Interviewer: The target is a DUF2442 domain-containing protein from Thermotogae: MSIGVKSIKSCKPYQLILEFSNGEERAIDLEGILNKGKFSELRDPKVFCSACISFDTIQWSNGLDICPEYLFDHSRPIAALR

The starting antibody Fv is: VH: QVQLQESGPGLVKPSETLSLTCTVSGFSVSENYLHWVRQAPGKGLEWLGVINQNGQTSYNTPFTSRLTISVDTSKNQFSLKLSSVTAADTAVYYCARQGLGLSIHWGQGTLVTVSS VL: EIVLTQSPDFQSVTPKEKVTITCRASQSDFLDPHWYQQKPDQSPKLLIKHDPTLMSGIPSRFSGSGSGTDFTLTINSLEAEDAATYYCQQGLSIRRTFGQGTKLEIK

Designer: All structures and binding effects here are computed predictions, not laboratory measurements.

Interviewer: Numbering sequentially along the binder's heavy (HC) and light (LC) chains, take D to Y at LC position 29, which rests against target K38 and L64. How does affinity compare?

Designer: It is predicted to be comparable. Tyrosine touches the same two residues, and the starting design remains the parent sequence.

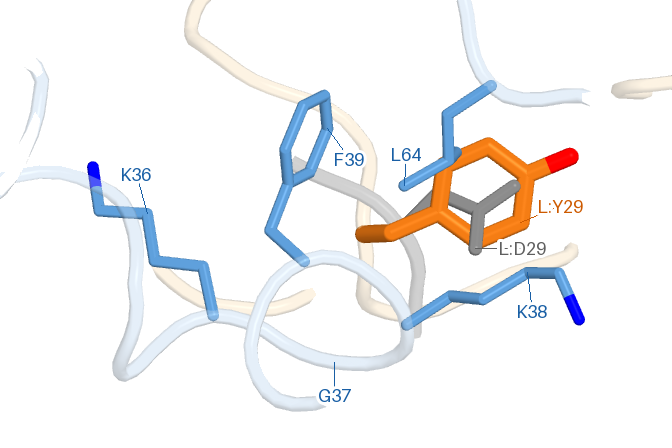
D to Y at LC position 29 near target K38 and L64, with the old side chain gray, the new orange and target residues blue. In every panel, a dashed line is a polar contact in that particular model; a bond that most other predictions lack is treated as absent in the text.

Interviewer: HC Q53 only grazes target S2, G4 and D56. Up, down or flat after Q to L?

Designer: Predicted binding goes up, making this the parent sequence. Leucine packs against target D56 and hydrogen-bonds to it through its backbone, suggesting that it seats the loop better.

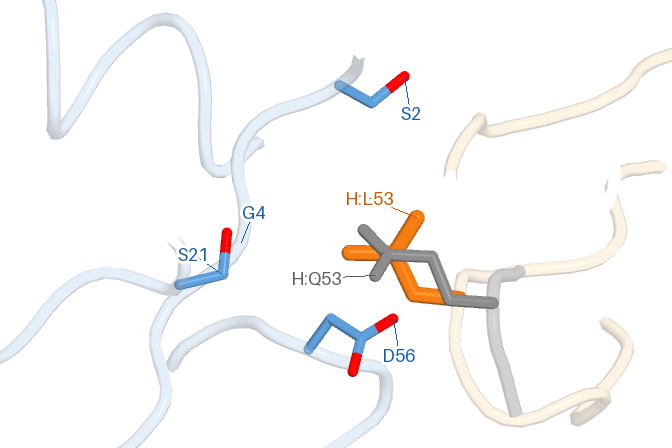
Q to L at HC position 53, near target S2 and D56.

Interviewer: One variant combines R to H at HC 97, G to K at HC 99, K to V at LC 49 and L to V at LC 92. The HC pair make glancing contact, LC K49 forms a salt bridge with target D73, and LC L92 touches target F39, I66, C67 and Y70. Does it bind worse?

Designer: Yes, it is predicted to. The salt bridge disappears and the shorter LC V92 misses target F39. Either loss could contribute.

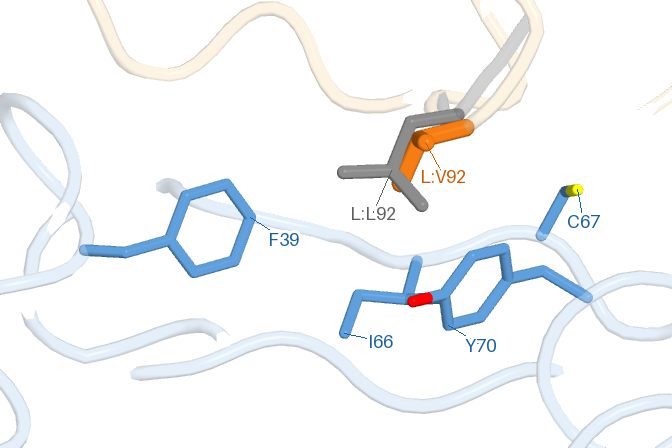
L to V at LC position 92, near target F39, I66 and Y70.

Interviewer: Take N to L at HC 32, S to G at HC 58, L to G at LC 31 and R to K at LC 96. LC L31 has no steady partner; the others contact target M1, F55 and E69, respectively. Would you anticipate weaker binding?

Designer: Yes, far weaker binding is expected. No reliable bound arrangement emerges, so contacts cannot tell us why.

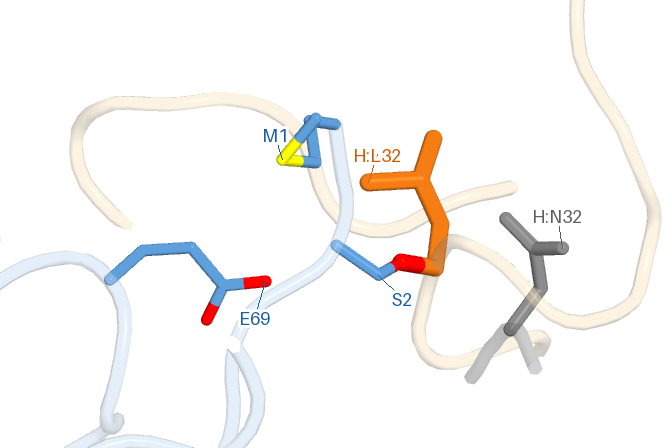
N to L at HC position 32, near target M1 and S2.

Interviewer: LC S93 hydrogen-bonds to target D65. Is S to P stronger, weaker or no change?

Designer: Stronger in the prediction, and it is carried forward. Proline lies against target T57 and P68, while LC S28 and L31 gain contacts and LC L92 loses some. The rigid ring may favor a different loop fit.

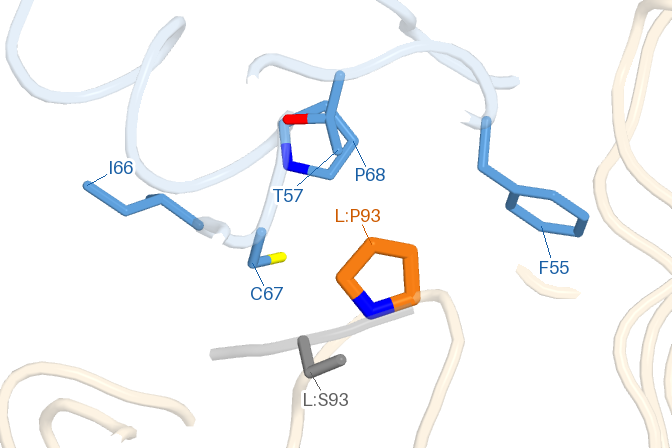
S to P at LC position 93 near target T57 and P68, with the old binder overlaid on the new pose.

Interviewer: HC N52 and N54 hydrogen-bond to target D56, HC G99 skims the surface, and HC L102 touches target E69. What do N to S at 52, N to Y at 54, G to I at 99 and L to G at 102 together do to affinity?

Designer: They lower predicted affinity. Both hydrogen-bonding positions still reach target D56, but glycine gives up most contact with target E69, one possible cause among four substitutions.

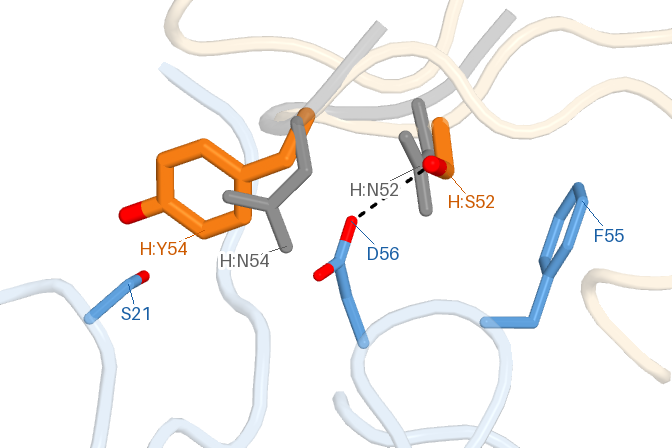
N to S at HC position 52 and N to Y at 54, near target F55 and D56.

Interviewer: Imagine only P to W at LC 93, replacing the ring against target T57 and P68. How does affinity compare?

Designer: Modelled affinity is roughly unchanged, so proline stays. Tryptophan also reaches target F55, D65 and C67, without evident benefit.

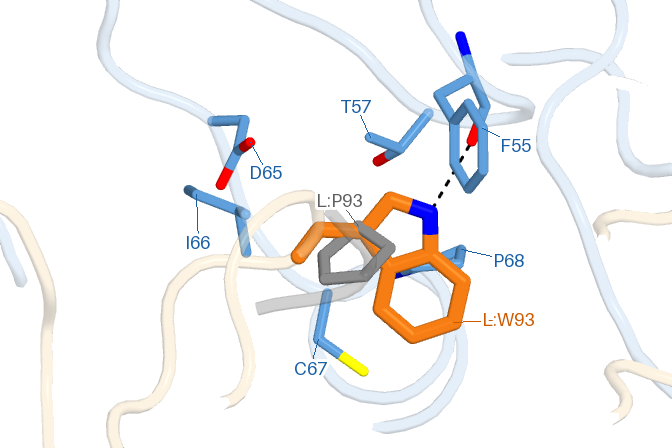
P to W at LC position 93, near target F55, T57 and P68.

Interviewer: HC N54 hydrogen-bonds to target D56. Up, down or flat with N to S?

Designer: Flat, by prediction. Serine also bonds to that aspartate, which probably suffices. The parent sequence keeps asparagine.

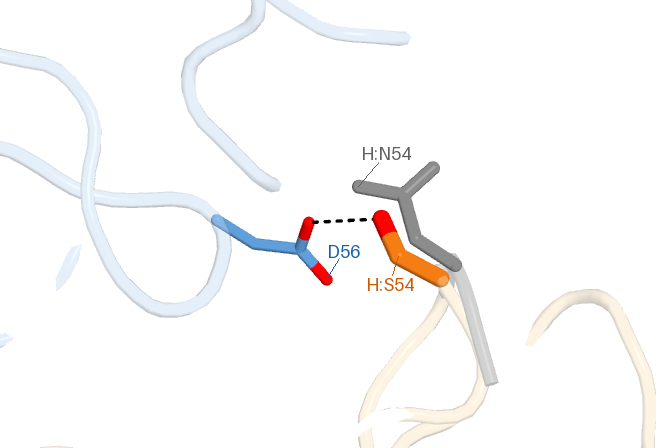
N to S at HC position 54, beside target D56.

Interviewer: Does P to F at LC 93, against target T57 and P68, bind worse?

Designer: Yes, predicted binding is worse. Phenylalanine packs much like tryptophan but lacks its hydrogen bond to the target F55 backbone. That bond might offset a cost of replacing proline.

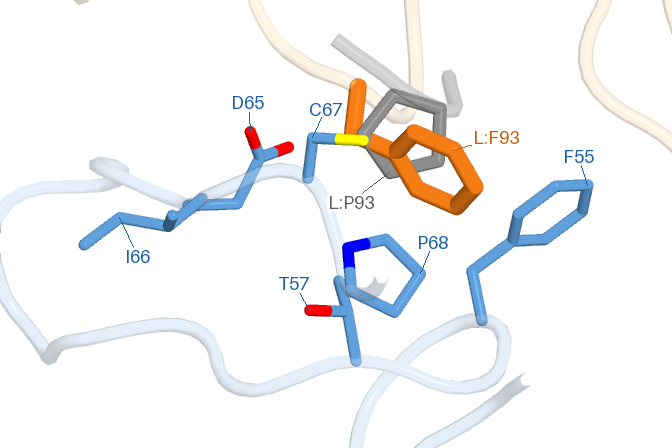
P to F at LC position 93, near target F55, T57 and P68.

Interviewer: LC H50 leans on target Y70. Would you anticipate weaker binding from H to F?

Designer: No, comparable binding is expected, and histidine stays. Phenylalanine adds target C67 and E69, but LC D51 loses target Y70 and H74, perhaps cancelling the gain.

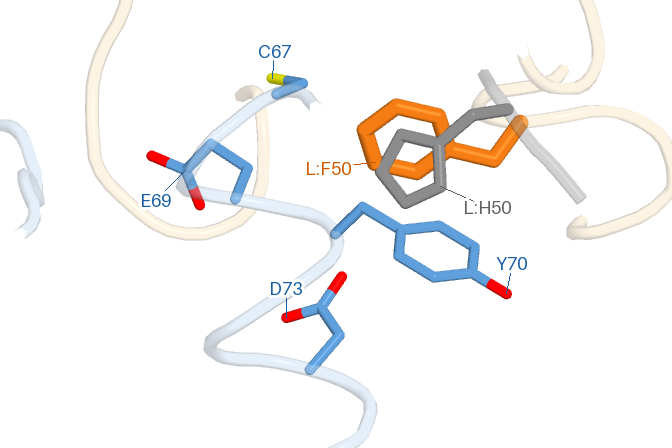
H to F at LC position 50, near target C67, E69 and Y70.

Interviewer: Consider N to Q at HC 32, Q to S at HC 98, S to D at LC 28 and H to L at LC 50. The originals contact target M1, E69, K38 and Y70, respectively. Stronger, weaker or no change?

Designer: Weaker, as modelled. Leucine broadens the packing, but hydrogen bonds to target M1, E69 and K38 vanish. Those polar links may matter more, though no single substitution can be blamed.

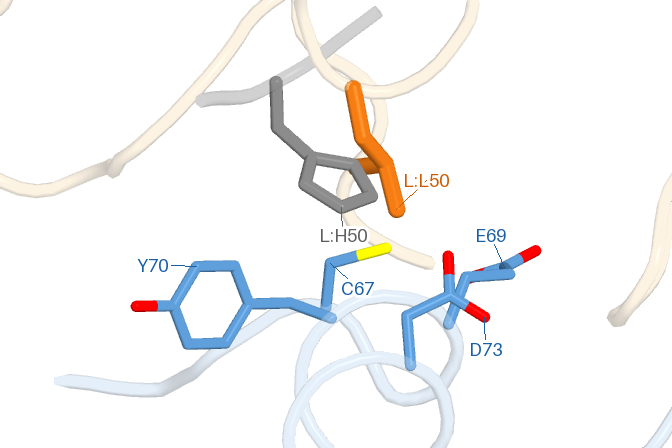
H to L at LC position 50, near target C67, E69 and Y70.

Interviewer: LC I94 sits against target F55. Tell me what I to R does to affinity.

Designer: It raises predicted affinity and joins the parent sequence. Arginine keeps that packing and hydrogen-bonds to target S54. A long chain with a charged tip plausibly suits this partly polar spot.

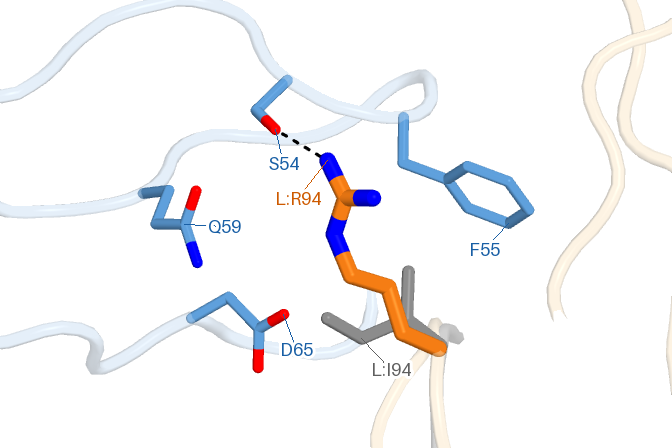
I to R at LC position 94, near target S54 and F55.

Interviewer: HC S103 has no steady target contact. How would S to R compare?

Designer: Computed affinity is similar. Arginine finds no lasting partner either, and the parent sequence stands.

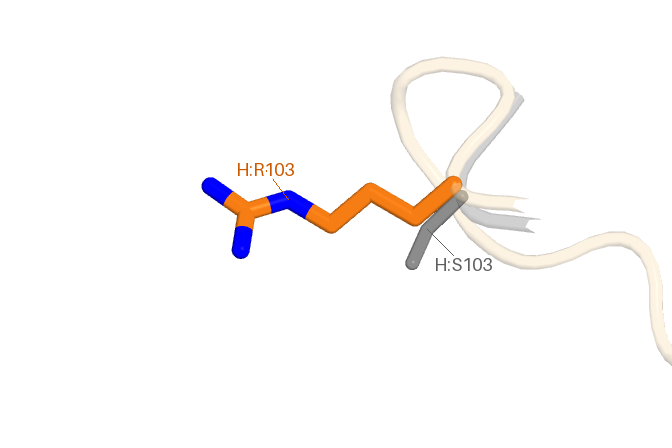
S to R at HC position 103, with no target residue close enough to draw.

Interviewer: HC L53 engages target D56. Up, down or flat after L to N?

Designer: Down, in the prediction. Asparagine hardly reaches that aspartate, and HC N32 and Y33 lose hydrogen bonds to the target's N-terminus. Like glutamine, it seems to seat the loop less well than leucine.

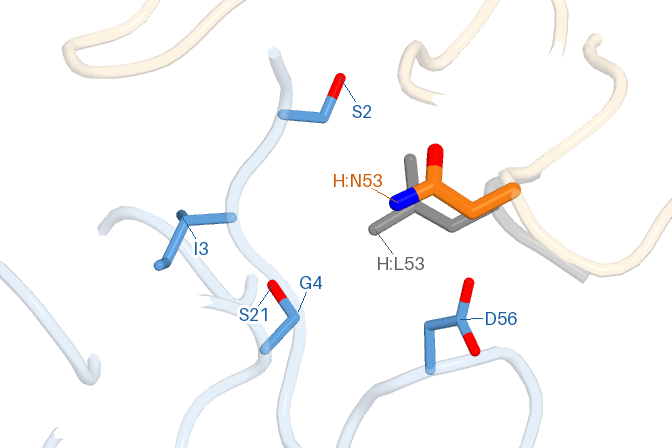
L to N at HC position 53, near target S2 and D56.

Interviewer: LC R94 contacts target S54 and F55. Is the R to K variant going to bind worse?

Designer: No, about equally by prediction, and arginine stays. Lysine keeps the packing without the hydrogen bond, so length or positive charge probably matters more than that bond.

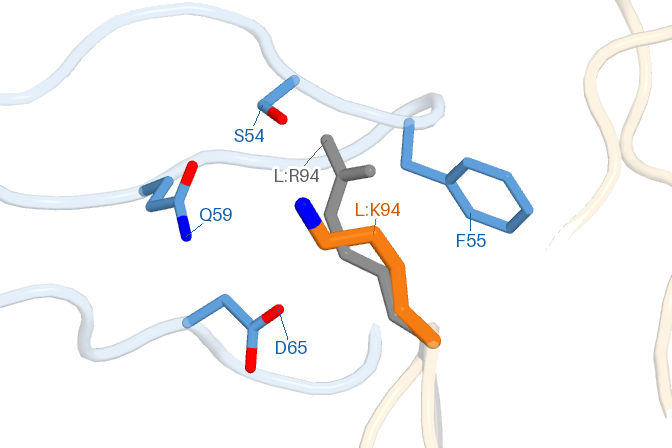
R to K at LC position 94, near target S54 and F55.

Interviewer: HC T57 just brushes target F55. Would you anticipate weaker binding with T to L?

Designer: No, similar binding is expected. Leucine is equally peripheral and is not retained.

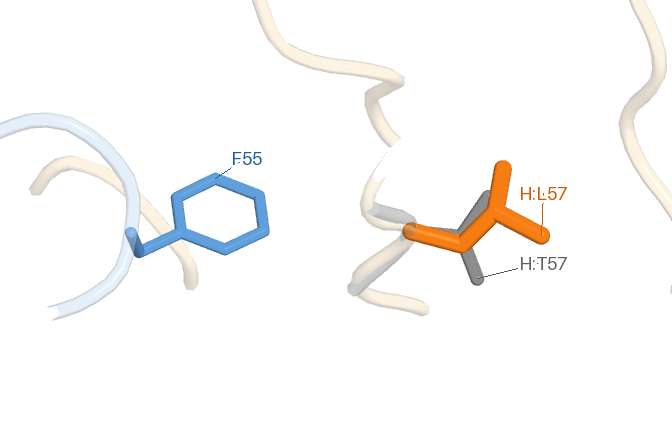
T to L at HC position 57, near target F55.

Interviewer: Combine L to Y at HC 102, S to R at HC 103, D to N at LC 29 and D to S at LC 32. HC L102 touches target E69, HC S103 has no steady partner, and the LC pair skim target K36, K38, F39 and L64. Stronger, weaker or no change?

Designer: Stronger, as predicted, and all four enter the parent sequence. Tyrosine still touches target E69, and no new contact explains the gain. The arginine changed little on its own, but the others' shares are unknown.

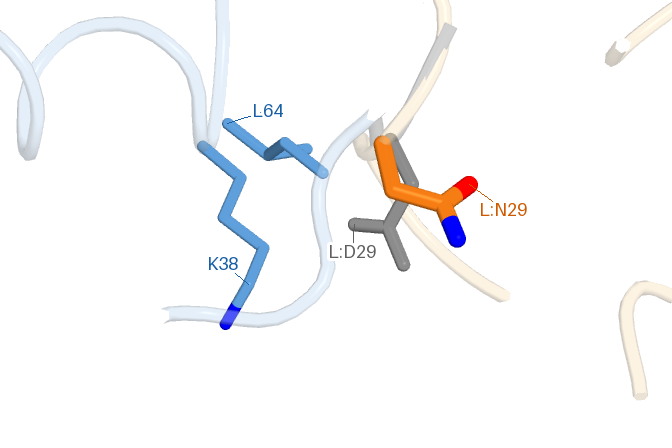
D to N at LC position 29, near target K38 and L64.

Interviewer: On HC, take V to I at 50, N to K at 52, R to T at 97 and L to M at 100. Their target partners include F55, D56, M1 and I3, respectively. What happens to affinity?

Designer: Predicted affinity falls, although lysine forms a salt bridge with target D56. HC T97 loses the bond to target M1, and HC N32 loses contacts with target M1 and S2, suggesting a looser hold on the N-terminus.

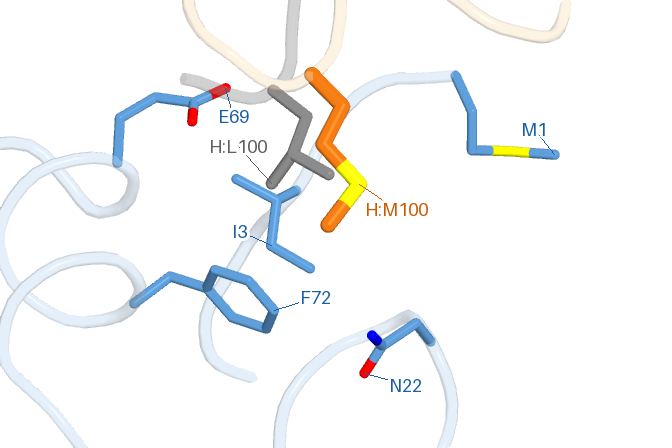
L to M at HC position 100, near target M1, I3 and F72.

Interviewer: Which variant ranks best overall?

Designer: The one carrying HC L53, Y102 and R103 with LC N29, S32, P93 and R94, predicted to bind far better than the start: VH: QVQLQESGPGLVKPSETLSLTCTVSGFSVSENYLHWVRQAPGKGLEWLGVINLNGQTSYNTPFTSRLTISVDTSKNQFSLKLSSVTAADTAVYYCARQGLGYRIHWGQGTLVTVSS VL: EIVLTQSPDFQSVTPKEKVTITCRASQSNFLSPHWYQQKPDQSPKLLIKHDPTLMSGIPSRFSGSGSGTDFTLTINSLEAEDAATYYCQQGLPRRRTFGQGTKLEIK

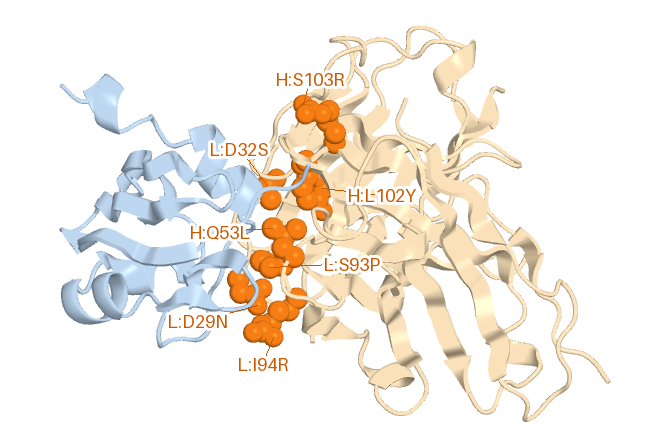
The final complex, with the target pale blue, the binder pale orange and side chains differing from the start as orange spheres.

Interviewer: What does this target want from a binder?

Designer: The predictions favor surrounding target F55 and D56 with packing from HC V50 and L53 and small hydrogen-bonding residues at HC 52 and 54. They favor a long, positive side chain at LC 94 and proline at LC 93, where tryptophan does about as well. The best design also holds the target's N-terminus through polar HC N32 and R97 and bulky HC Y33 and L100, and pairs HC Q98 with target E69 and LC K49 with target D73.

They disfavor amides at HC 53 and serine or phenylalanine at LC 93. Stripping out those polar links also looks costly, though that evidence comes mostly from combined substitutions. Extra contact alone, as with phenylalanine at LC 50, does not ensure better predicted binding.